Nanobody changes against a YqcC family protein

The target is a YqcC family protein from Gammaproteobacteria; the sequence below may be only one domain of it. The binder is a nanobody, a single antibody domain that reaches its target mainly through three loops, CDR1, CDR2 and CDR3. Every structure and every binding effect described here came from a computer model, and none was measured in an experiment. Binder residues are counted straight along the chain, not by an antibody numbering scheme.

Target sequence: MTSTTPDRLYIAIAAELLDIRAEMSALQLWQSEAPCEEALASHAPFCVDTLEFTQWVQFVFLVRMHKVIEQRQPLPQSCDIAPMAEEYFKQHGGAGNALINSLRRVDDLISGRADAALKRAPLSS

Starting nanobody: EVQLVESGGGVVQPGGSLRLSCVASRIIRGLIMMAWYRQTPGNQRDWLATIIGQTSKMYADSVKGRFTVSRDNAKNTVYLQMNSLRPEDTALYYCRDGDFFYWGQGTLVTVSS

Computed backbone of the complex, before any changes:
Amino acid sequence: MTSTTPDRLYIAIAAELLDIRAEMSALQLWQSEAPCEEALASHAPFCVDTLEFTQWVQFVFLVRMHKVIEQRQPLPQSCDIAPMAEEYFKQHGGAGNALINSLRRVDDLISGRADAALKRAPLSS
Amino acid sequence: EVQLVESGGGVVQPGGSLRLSCVASRIIRGLIMMAWYRQTPGNQRDWLATIIGQTSKMYADSVKGRFTVSRDNAKNTVYLQMNSLRPEDTALYYCRDGDFFYWGQGTLVTVSS
Repeated sequence: MTSTTPDRLYIAIAAELLDIRAEMSALQLWQSEAPCEEALASHAPFCVDTLEFTQWVQFVFLVRMHKVIEQRQPLPQSCDIAPMAEEYFKQHGGAGNALINSLRRVDDLISGRADAALKRAPLSS
Repeated sequence: EVQLVESGGGVVQPGGSLRLSCVASRIIRGLIMMAWYRQTPGNQRDWLATIIGQTSKMYADSVKGRFTVSRDNAKNTVYLQMNSLRPEDTALYYCRDGDFFYWGQGTLVTVSS
């Protein structure tokens, strides 16, 4: 077995996506419907002109990543969403550490820094 | 595959301005999230600015008030307007696609007196 099997990596990422949803729900950032004022033909549920960062996470990133995992599509070469999450919570307030950490683990898994994210390892791994 | 191409870097004096461009090599429907990063030698890439859709913009504290991100969807282009440049802004600047997670090759900005 290789150290980075596709199934093992997909499973680890899927677990983090569930945690991200749970953390967003706990922070009251999870919406039942996306607001959309533009009648873009193929984008009725989404309004790209008014999306905030957390709405992009919910309605774009998570949706796409679930599809990638379900269909075993190639993962992106790298991912670096956590710094934007860090800034979001500085600007908008709130105790976002758990969500930031889950996003950082996804960043690490996708970007090939898998050891820390796969194990929830101590700080230095 | 989307290729991102940064341009507009160069040498500028402190206090000067530059506008960077990031062009996607093919048309894709709704480049929803685009971000700018910079990197100095020996360091990780630092996030600077993000635009989501056409109007939702976020900035790192280090560049707020000096840098502005914008986009022209008809041209598949995202811009970073950099004003009041300082020597510490010297770096290789990258754009990034948040929908497909591609990086550009970078454009060098040098701020020196």

The starting design sat on a largely greasy patch of the target, built from Phe53, Trp56, Val60, Phe61 and Met84, with polar and charged groups around it. From CDR1, Ile32 and Met33 lay against Trp56. In CDR2, Ile52 packed against Leu51, Phe53 and Trp56, while Thr55 and Ser56 used their side chains to hydrogen-bond to the target's backbone at Asp49 and Leu51. In CDR3, Phe101 rested among Phe61, Arg64, Pro76 and Cys79, and Arg96 hydrogen-bonded to Ser78. The framework helped too: Trp47 covered Pro83 and Met84, and Lys64 formed a salt bridge with Glu87.

The first mutant combined G30P in CDR1, Q54N in CDR2 and F100G in CDR3. Gly30 had no lasting contact with the target, Gln54 packed on Asp49, and Phe100 packed on Arg64. The mutant was predicted to bind much worse, so the starting design was kept. The model could not settle on a reliable placement for the new side chains, and the contacts do not show which replacement was to blame.

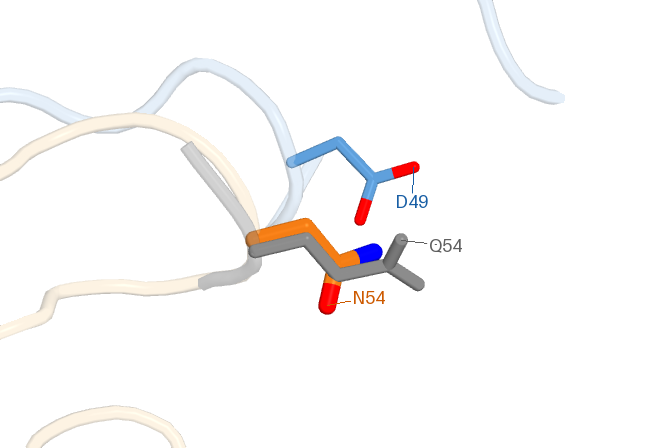
Q54N beside the target's Asp49, with the old side chain in gray, the new one in orange and the target residue in blue. Throughout, dashed lines are the polar contacts of just the one model drawn; some don't hold up in repeat predictions, and the text doesn't count them.

The next mutant carried G53S and S56H in CDR2 and G98N in CDR3. Gly53 made slight contact with Val48 and Asp49, Ser56 hydrogen-bonded to the backbone of Leu51, and Gly98 lightly touched Trp56 and Arg64. Here too there was a large predicted loss, and the starting design stayed in place. No dependable pose emerged. The ring of His56 may have been too bulky for the spot where Ser56 sat, but the three replacements cannot be separated.

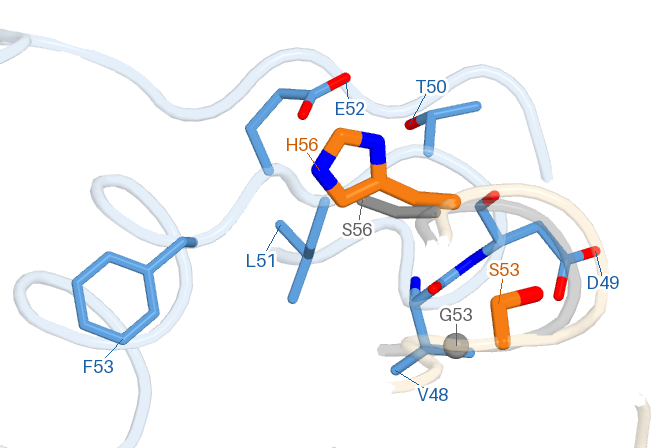
S56H and G53S near the target's Val48, Asp49, Leu51 and Glu52.

R29K in CDR1 was then joined with D99M and F100M in CDR3. Arg29 lightly touched Ser42, Asp99 sat close to Trp56, Val60 and Arg64, and Phe100 packed on Arg64. This mutant ranked far lower than the starting design, which was retained, and its binding pose was uncertain. One likely factor is that D99M removed a negative charge close to the positive Arg64.

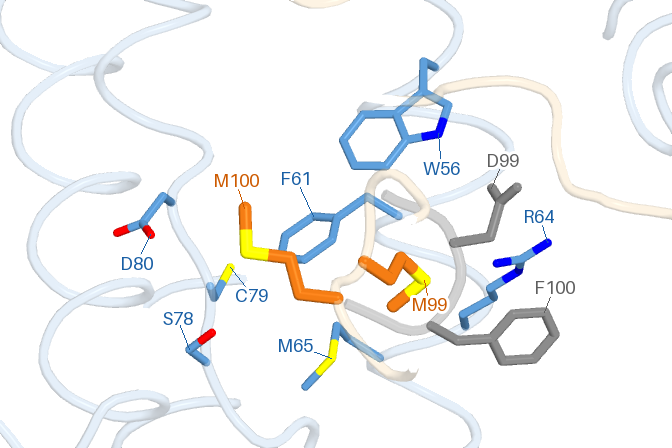
D99M and F100M near the target's Trp56, Phe61 and Arg64.

Two CDR2 replacements followed, I52D and S56G. Ile52 packed against Leu51, Phe53 and Trp56, and Ser56 held the backbone of Leu51 through its hydrogen bond. Predicted binding was greatly reduced, the starting design remained the best, and the model offered no trustworthy pose. A charged Asp probably suited the greasy surroundings of position 52 poorly, while Gly56 had no side chain with which to make the old hydrogen bond.

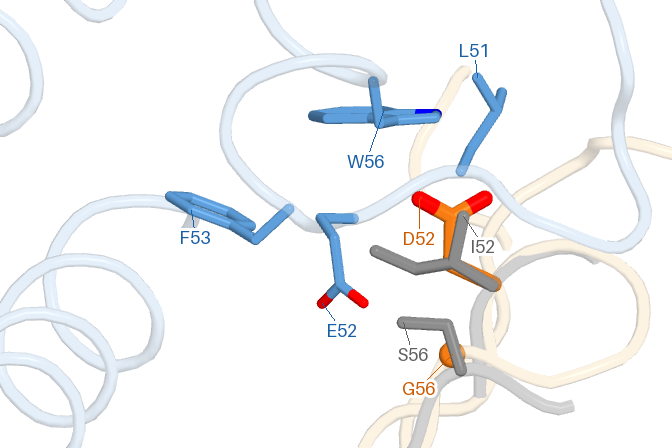
I52D and S56G near the target's Leu51, Phe53 and Trp56.

Q54N came up again, this time paired with G98M. At this stage Gln54 packed on Asp49, and Gly98 only lightly touched Trp56 and Arg64. The mutant was predicted to bind far better and became the best design so far. Met98 packed on Met84, Met33 added contact with Phe53, and Arg96 gained a hydrogen bond to the backbone of Cys79, although Trp103 lost its hydrogen bond to Ser78. Asn54 itself had no lasting contact in this model. The long, greasy Met98 beside Met84 is a plausible source of the gain, though the pair was not tested apart.

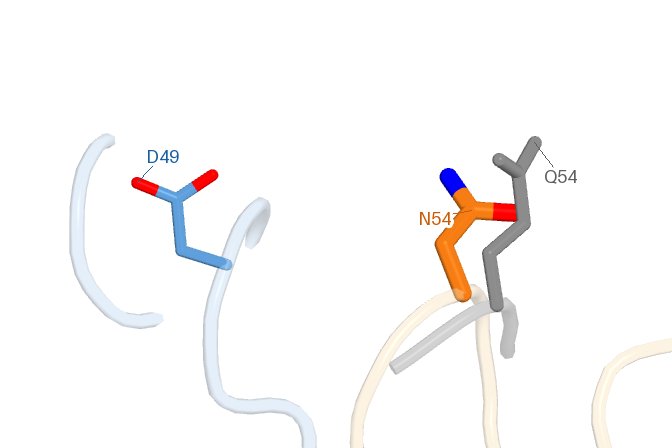
Q54N near the target's Asp49.

With Asn54 and Met98 carried forward, the next mutant combined Y59F in CDR2 with D99G and F101V in CDR3. Tyr59 made slight contact with Glu87. Asp99 now hydrogen-bonded to Trp56 and packed on Val60, and Phe101 packed on Phe61, Pro76 and Cys79. A large predicted loss resulted, and the best design so far was unchanged. Phe59 touched Glu87 much as before, the backbone of Gly99 hydrogen-bonded to Arg64, and Val101 kept no lasting contact. Val is smaller than Phe and not aromatic, which may explain the empty space at 101.

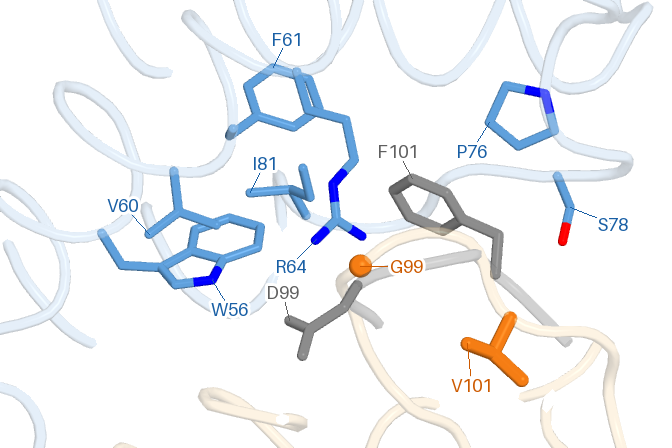
F101V and D99G near the target's Trp56, Val60, Phe61 and Arg64.

I28T and G30D in CDR1 were tried together with S56N in CDR2. Neither Ile28 nor Gly30 had a lasting contact, and Ser56 hydrogen-bonded to the backbone of Leu51. The mutant ranked higher and became the best design so far. Asn56 kept the bond to Leu51 and added one to Glu52, Asp30 packed on Pro45, and Thr28 still touched nothing steadily. The extra polar reach of Asn56 is a likely contributor, but the credit cannot be divided among the three.

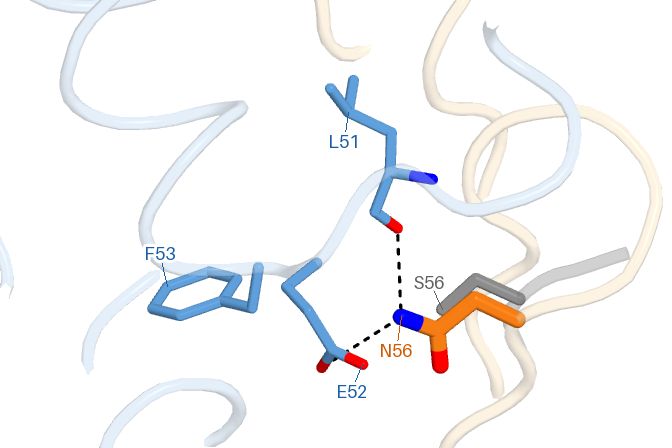
S56N near the target's Leu51, Glu52 and Phe53.

On this new background, D99G, F100K and F101W changed three neighbors in CDR3. Asp99 was bonded to Trp56, Phe100 packed on Arg64, and Phe101 filled the space by Phe61, Pro76 and Cys79. The mutant was expected to bind with much lower affinity, so it was dropped, and its pose was unreliable. F100K would have brought a positive charge toward the positive Arg64, which may have added repulsion.

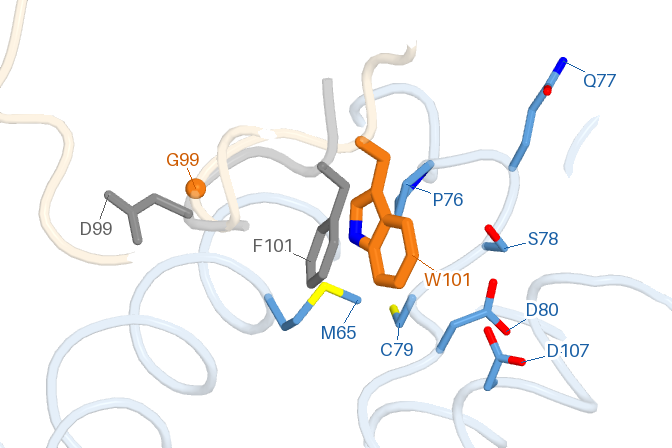
F101W and D99G near the target's Met65, Pro76, Ser78 and Cys79.

A35N in CDR1 and T50M in CDR2 both faced Met84, which Ala35 touched slightly and Thr50 packed against. Predicted binding was worse, and the best design so far was kept. Asn35 and Met50 both packed on Met84, yet Tyr37 lost its contact there and Ile52 lost Phe53. Larger side chains at 35 and 50 may have crowded their neighbors, so more contact at one point did not mean a better fit overall.

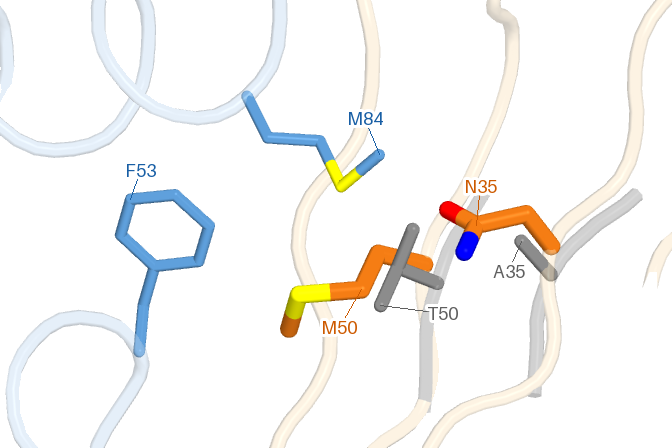
T50M and A35N near the target's Phe53 and Met84.

M98I and D99I then replaced two adjoining CDR3 residues. Met98 packed on Met84, while Asp99 hydrogen-bonded to Trp56 and packed on Val60. The outcome was a large predicted drop in affinity, with the best design so far left standing. The binder shifted on the target. Ile98 reached Trp56, Ile81 and Met84, and Ile99 packed on Phe61 and Arg64, but Arg96 lost its bond to Cys79. Ile99 could not replace the hydrogen bond that Asp99 had made, a probable part of the cost.

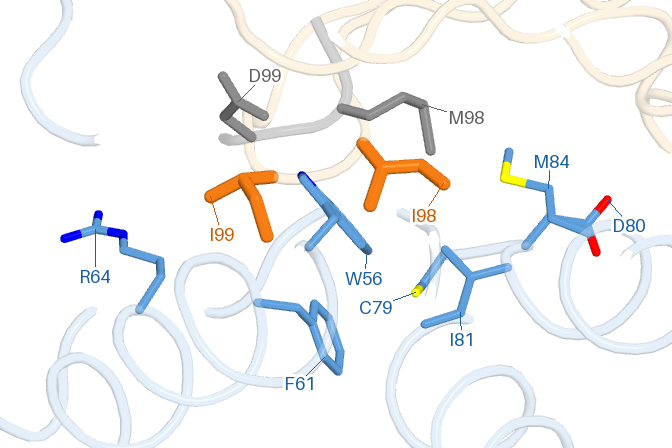
M98I and D99I near the target's Trp56, Phe61, Arg64 and Met84.

D30P in CDR1 was paired with F100G in CDR3. Asp30 packed on Pro45, and Phe100 packed on Arg64. Predicted binding was essentially unchanged, and the best design so far was not replaced. Pro30 packed on Leu40, Ala41 and Ser42 instead, Ile32 also reached Leu40, and Gly100 kept only a faint touch on Arg64. The new contacts in CDR1 may have offset the loss at 100.

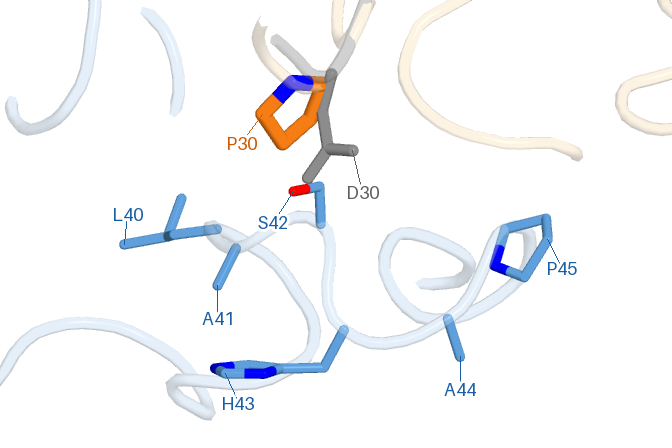
D30P near the target's Leu40, Ala41, Ser42 and Pro45.

Y59N in CDR2 was joined with F101V in CDR3. Tyr59 brushed Glu87, and Phe101 packed on Phe61, Pro76 and Cys79. This mutant was predicted to bind much worse and was not carried forward. Asn59 still brushed Glu87, but Val101 had no steady contact, the pose moved, and Asn56 lost its bond to Glu52. The smaller, non-aromatic Val again seems a likely weak point.

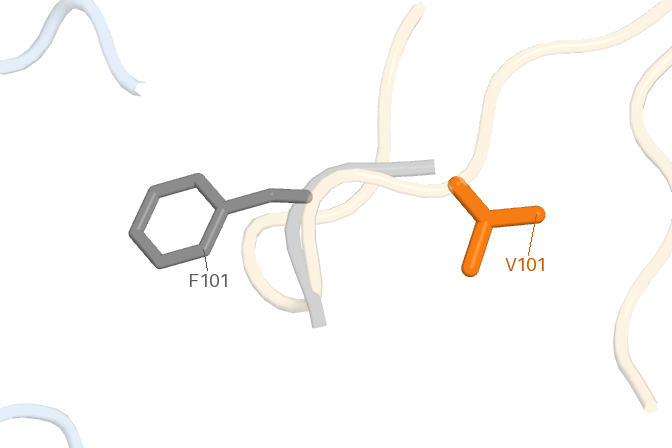
F101V with the old binder laid onto the new pose; no target residue is close enough to be drawn.

N54H and Y59H in CDR2 were combined with F101Y in CDR3. Asn54 by now hydrogen-bonded to and packed on Asp49, Tyr59 lightly touched Glu87, and Phe101 held its usual place. The mutant ranked lower, though not drastically, and the best design so far stayed. His54 packed on Val48 and lost the bond to Asp49. Tyr101 kept Phe61 and Pro76 but lost Cys79. Tyr stayed aromatic, which may be why much of that packing survived.

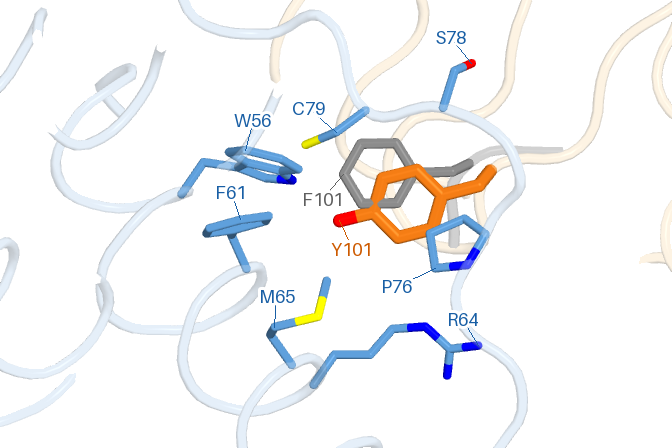
F101Y near the target's Phe61, Pro76, Ser78 and Cys79.

Two Thr residues in CDR2 changed next, through T50I and T55R. Thr50 packed on Met84, and the side chain of Thr55 hydrogen-bonded to the backbone of Asp49. Affinity was expected to fall sharply, the best design so far was retained, and no reliable pose was found. Arg is far larger than Thr and may not have fitted where Thr55 made its bond.

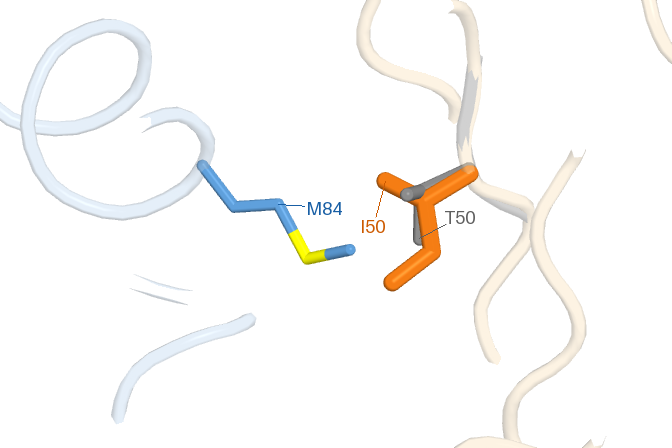
T50I near the target's Met84.

M33W in CDR1 was tried with F100Y and F101I in CDR3. Met33 packed on Phe53, Trp56 and Met84, Phe100 on Arg64, and Phe101 on Phe61, Pro76 and Cys79. The result was another large predicted loss, with an unsettled pose, and the mutant was set aside. Trp33 may have been too large for its site, and Ile101 lacked the aromatic ring of Phe; the two effects cannot be told apart.

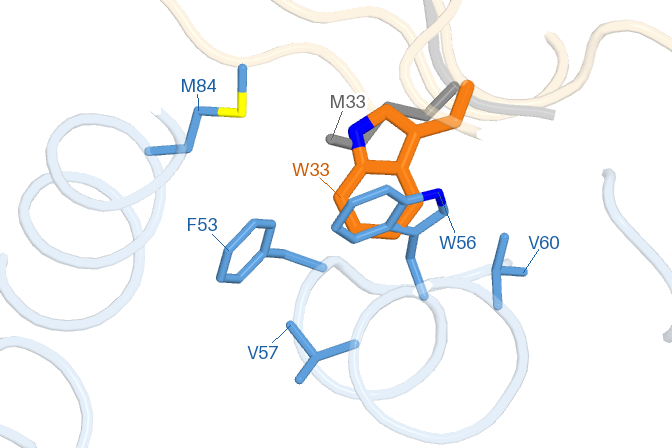
M33W near the target's Phe53, Trp56, Val60 and Met84.

D30E and M33E altered CDR1 alone. Asp30 packed on Pro45, and Met33 sat among Phe53, Trp56 and Met84. The mutant was predicted to bind much worse, without a clear pose, and the best design so far held its place. Since D30E kept the negative charge, the more likely problem was the charge that M33E would have put among greasy residues.

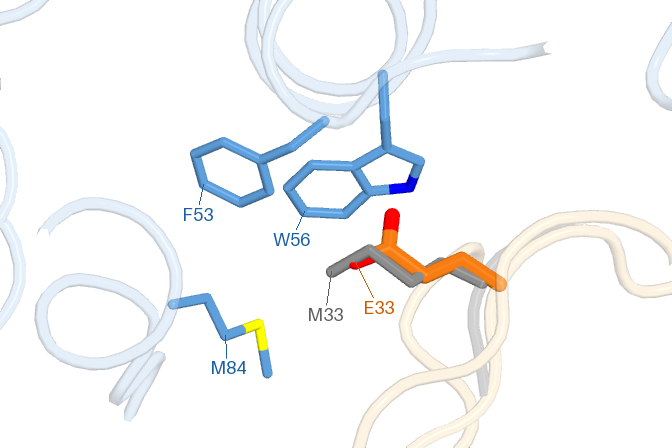
M33E near the target's Phe53, Trp56 and Met84.

Finally, N56Y in CDR2 was combined with F100Q and F101S in CDR3. Asn56 hydrogen-bonded to Glu52 and to the backbone of Leu51, Phe100 packed on Arg64, and Phe101 on Phe61, Pro76 and Cys79. Predicted binding was far poorer, so this mutant was not adopted. The pose shifted. Tyr56 packed on Glu52 and Phe53 without the old hydrogen bonds, Gln100 had no steady contact, and Ser101 only grazed Pro76 and Ser78. Small, polar Ser probably could not fill the space left by Phe101.

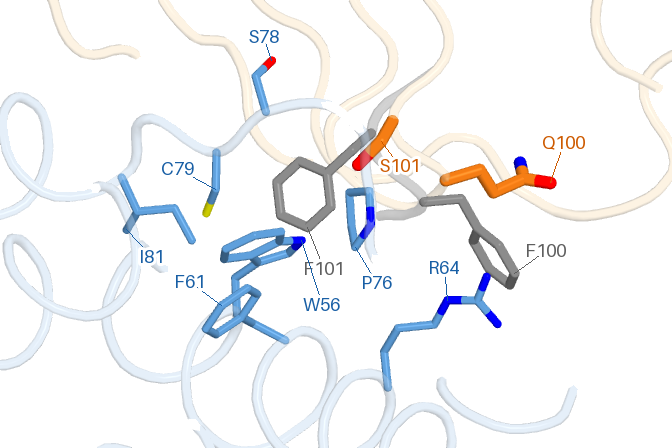
F101S and F100Q near the target's Phe61, Arg64, Pro76 and Cys79.

The best design overall was therefore the one carrying I28T, G30D, Q54N, S56N and G98M, predicted to bind far better than the starting nanobody.

Final nanobody: EVQLVESGGGVVQPGGSLRLSCVASRITRDLIMMAWYRQTPGNQRDWLATIIGNTNKMYADSVKGRFTVSRDNAKNTVYLQMNSLRPEDTALYYCRDMDFFYWGQGTLVTVSS

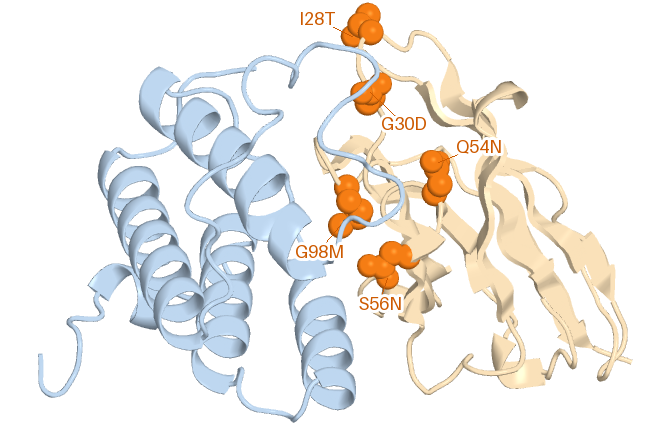
The whole final complex, with the target in pale blue, the binder in pale orange and the side chains that differ from the start as orange spheres.

Taken together, the predictions favor a binder with a greasy center and precise polar contacts around it. Position 101 wants a large aromatic side chain, best as Phe: Val, Ile, Ser, Trp and Tyr all appeared in lower-ranked mutants, with Tyr in the mildest loss, though always beside other replacements. Positions 33 and 52 favor greasy side chains against Phe53 and Trp56; mutants with a charge at either, or with Trp at 33, fared much worse. Met suits 98, facing Met84. Asp is favored at 99, where it can bond to Trp56, and mutants with Met, Gly or Ile there all lost heavily.

In CDR2, Asn at 56 can bond to both Leu51 and Glu52, whereas mutants with His, Gly or Tyr ranked far lower. Asn at 54 can bond to Asp49, but it also appeared in a losing combination, so its own value is uncertain. Small Thr is the safer choice at 50 and 55. Positions 30 and 100 look more forgiving, since Pro30 with Gly100 left predicted binding about level in the improved design. What to avoid, on these predictions, is a charge in the greasy center, a small side chain at 101, or a positive charge at 100 near Arg64.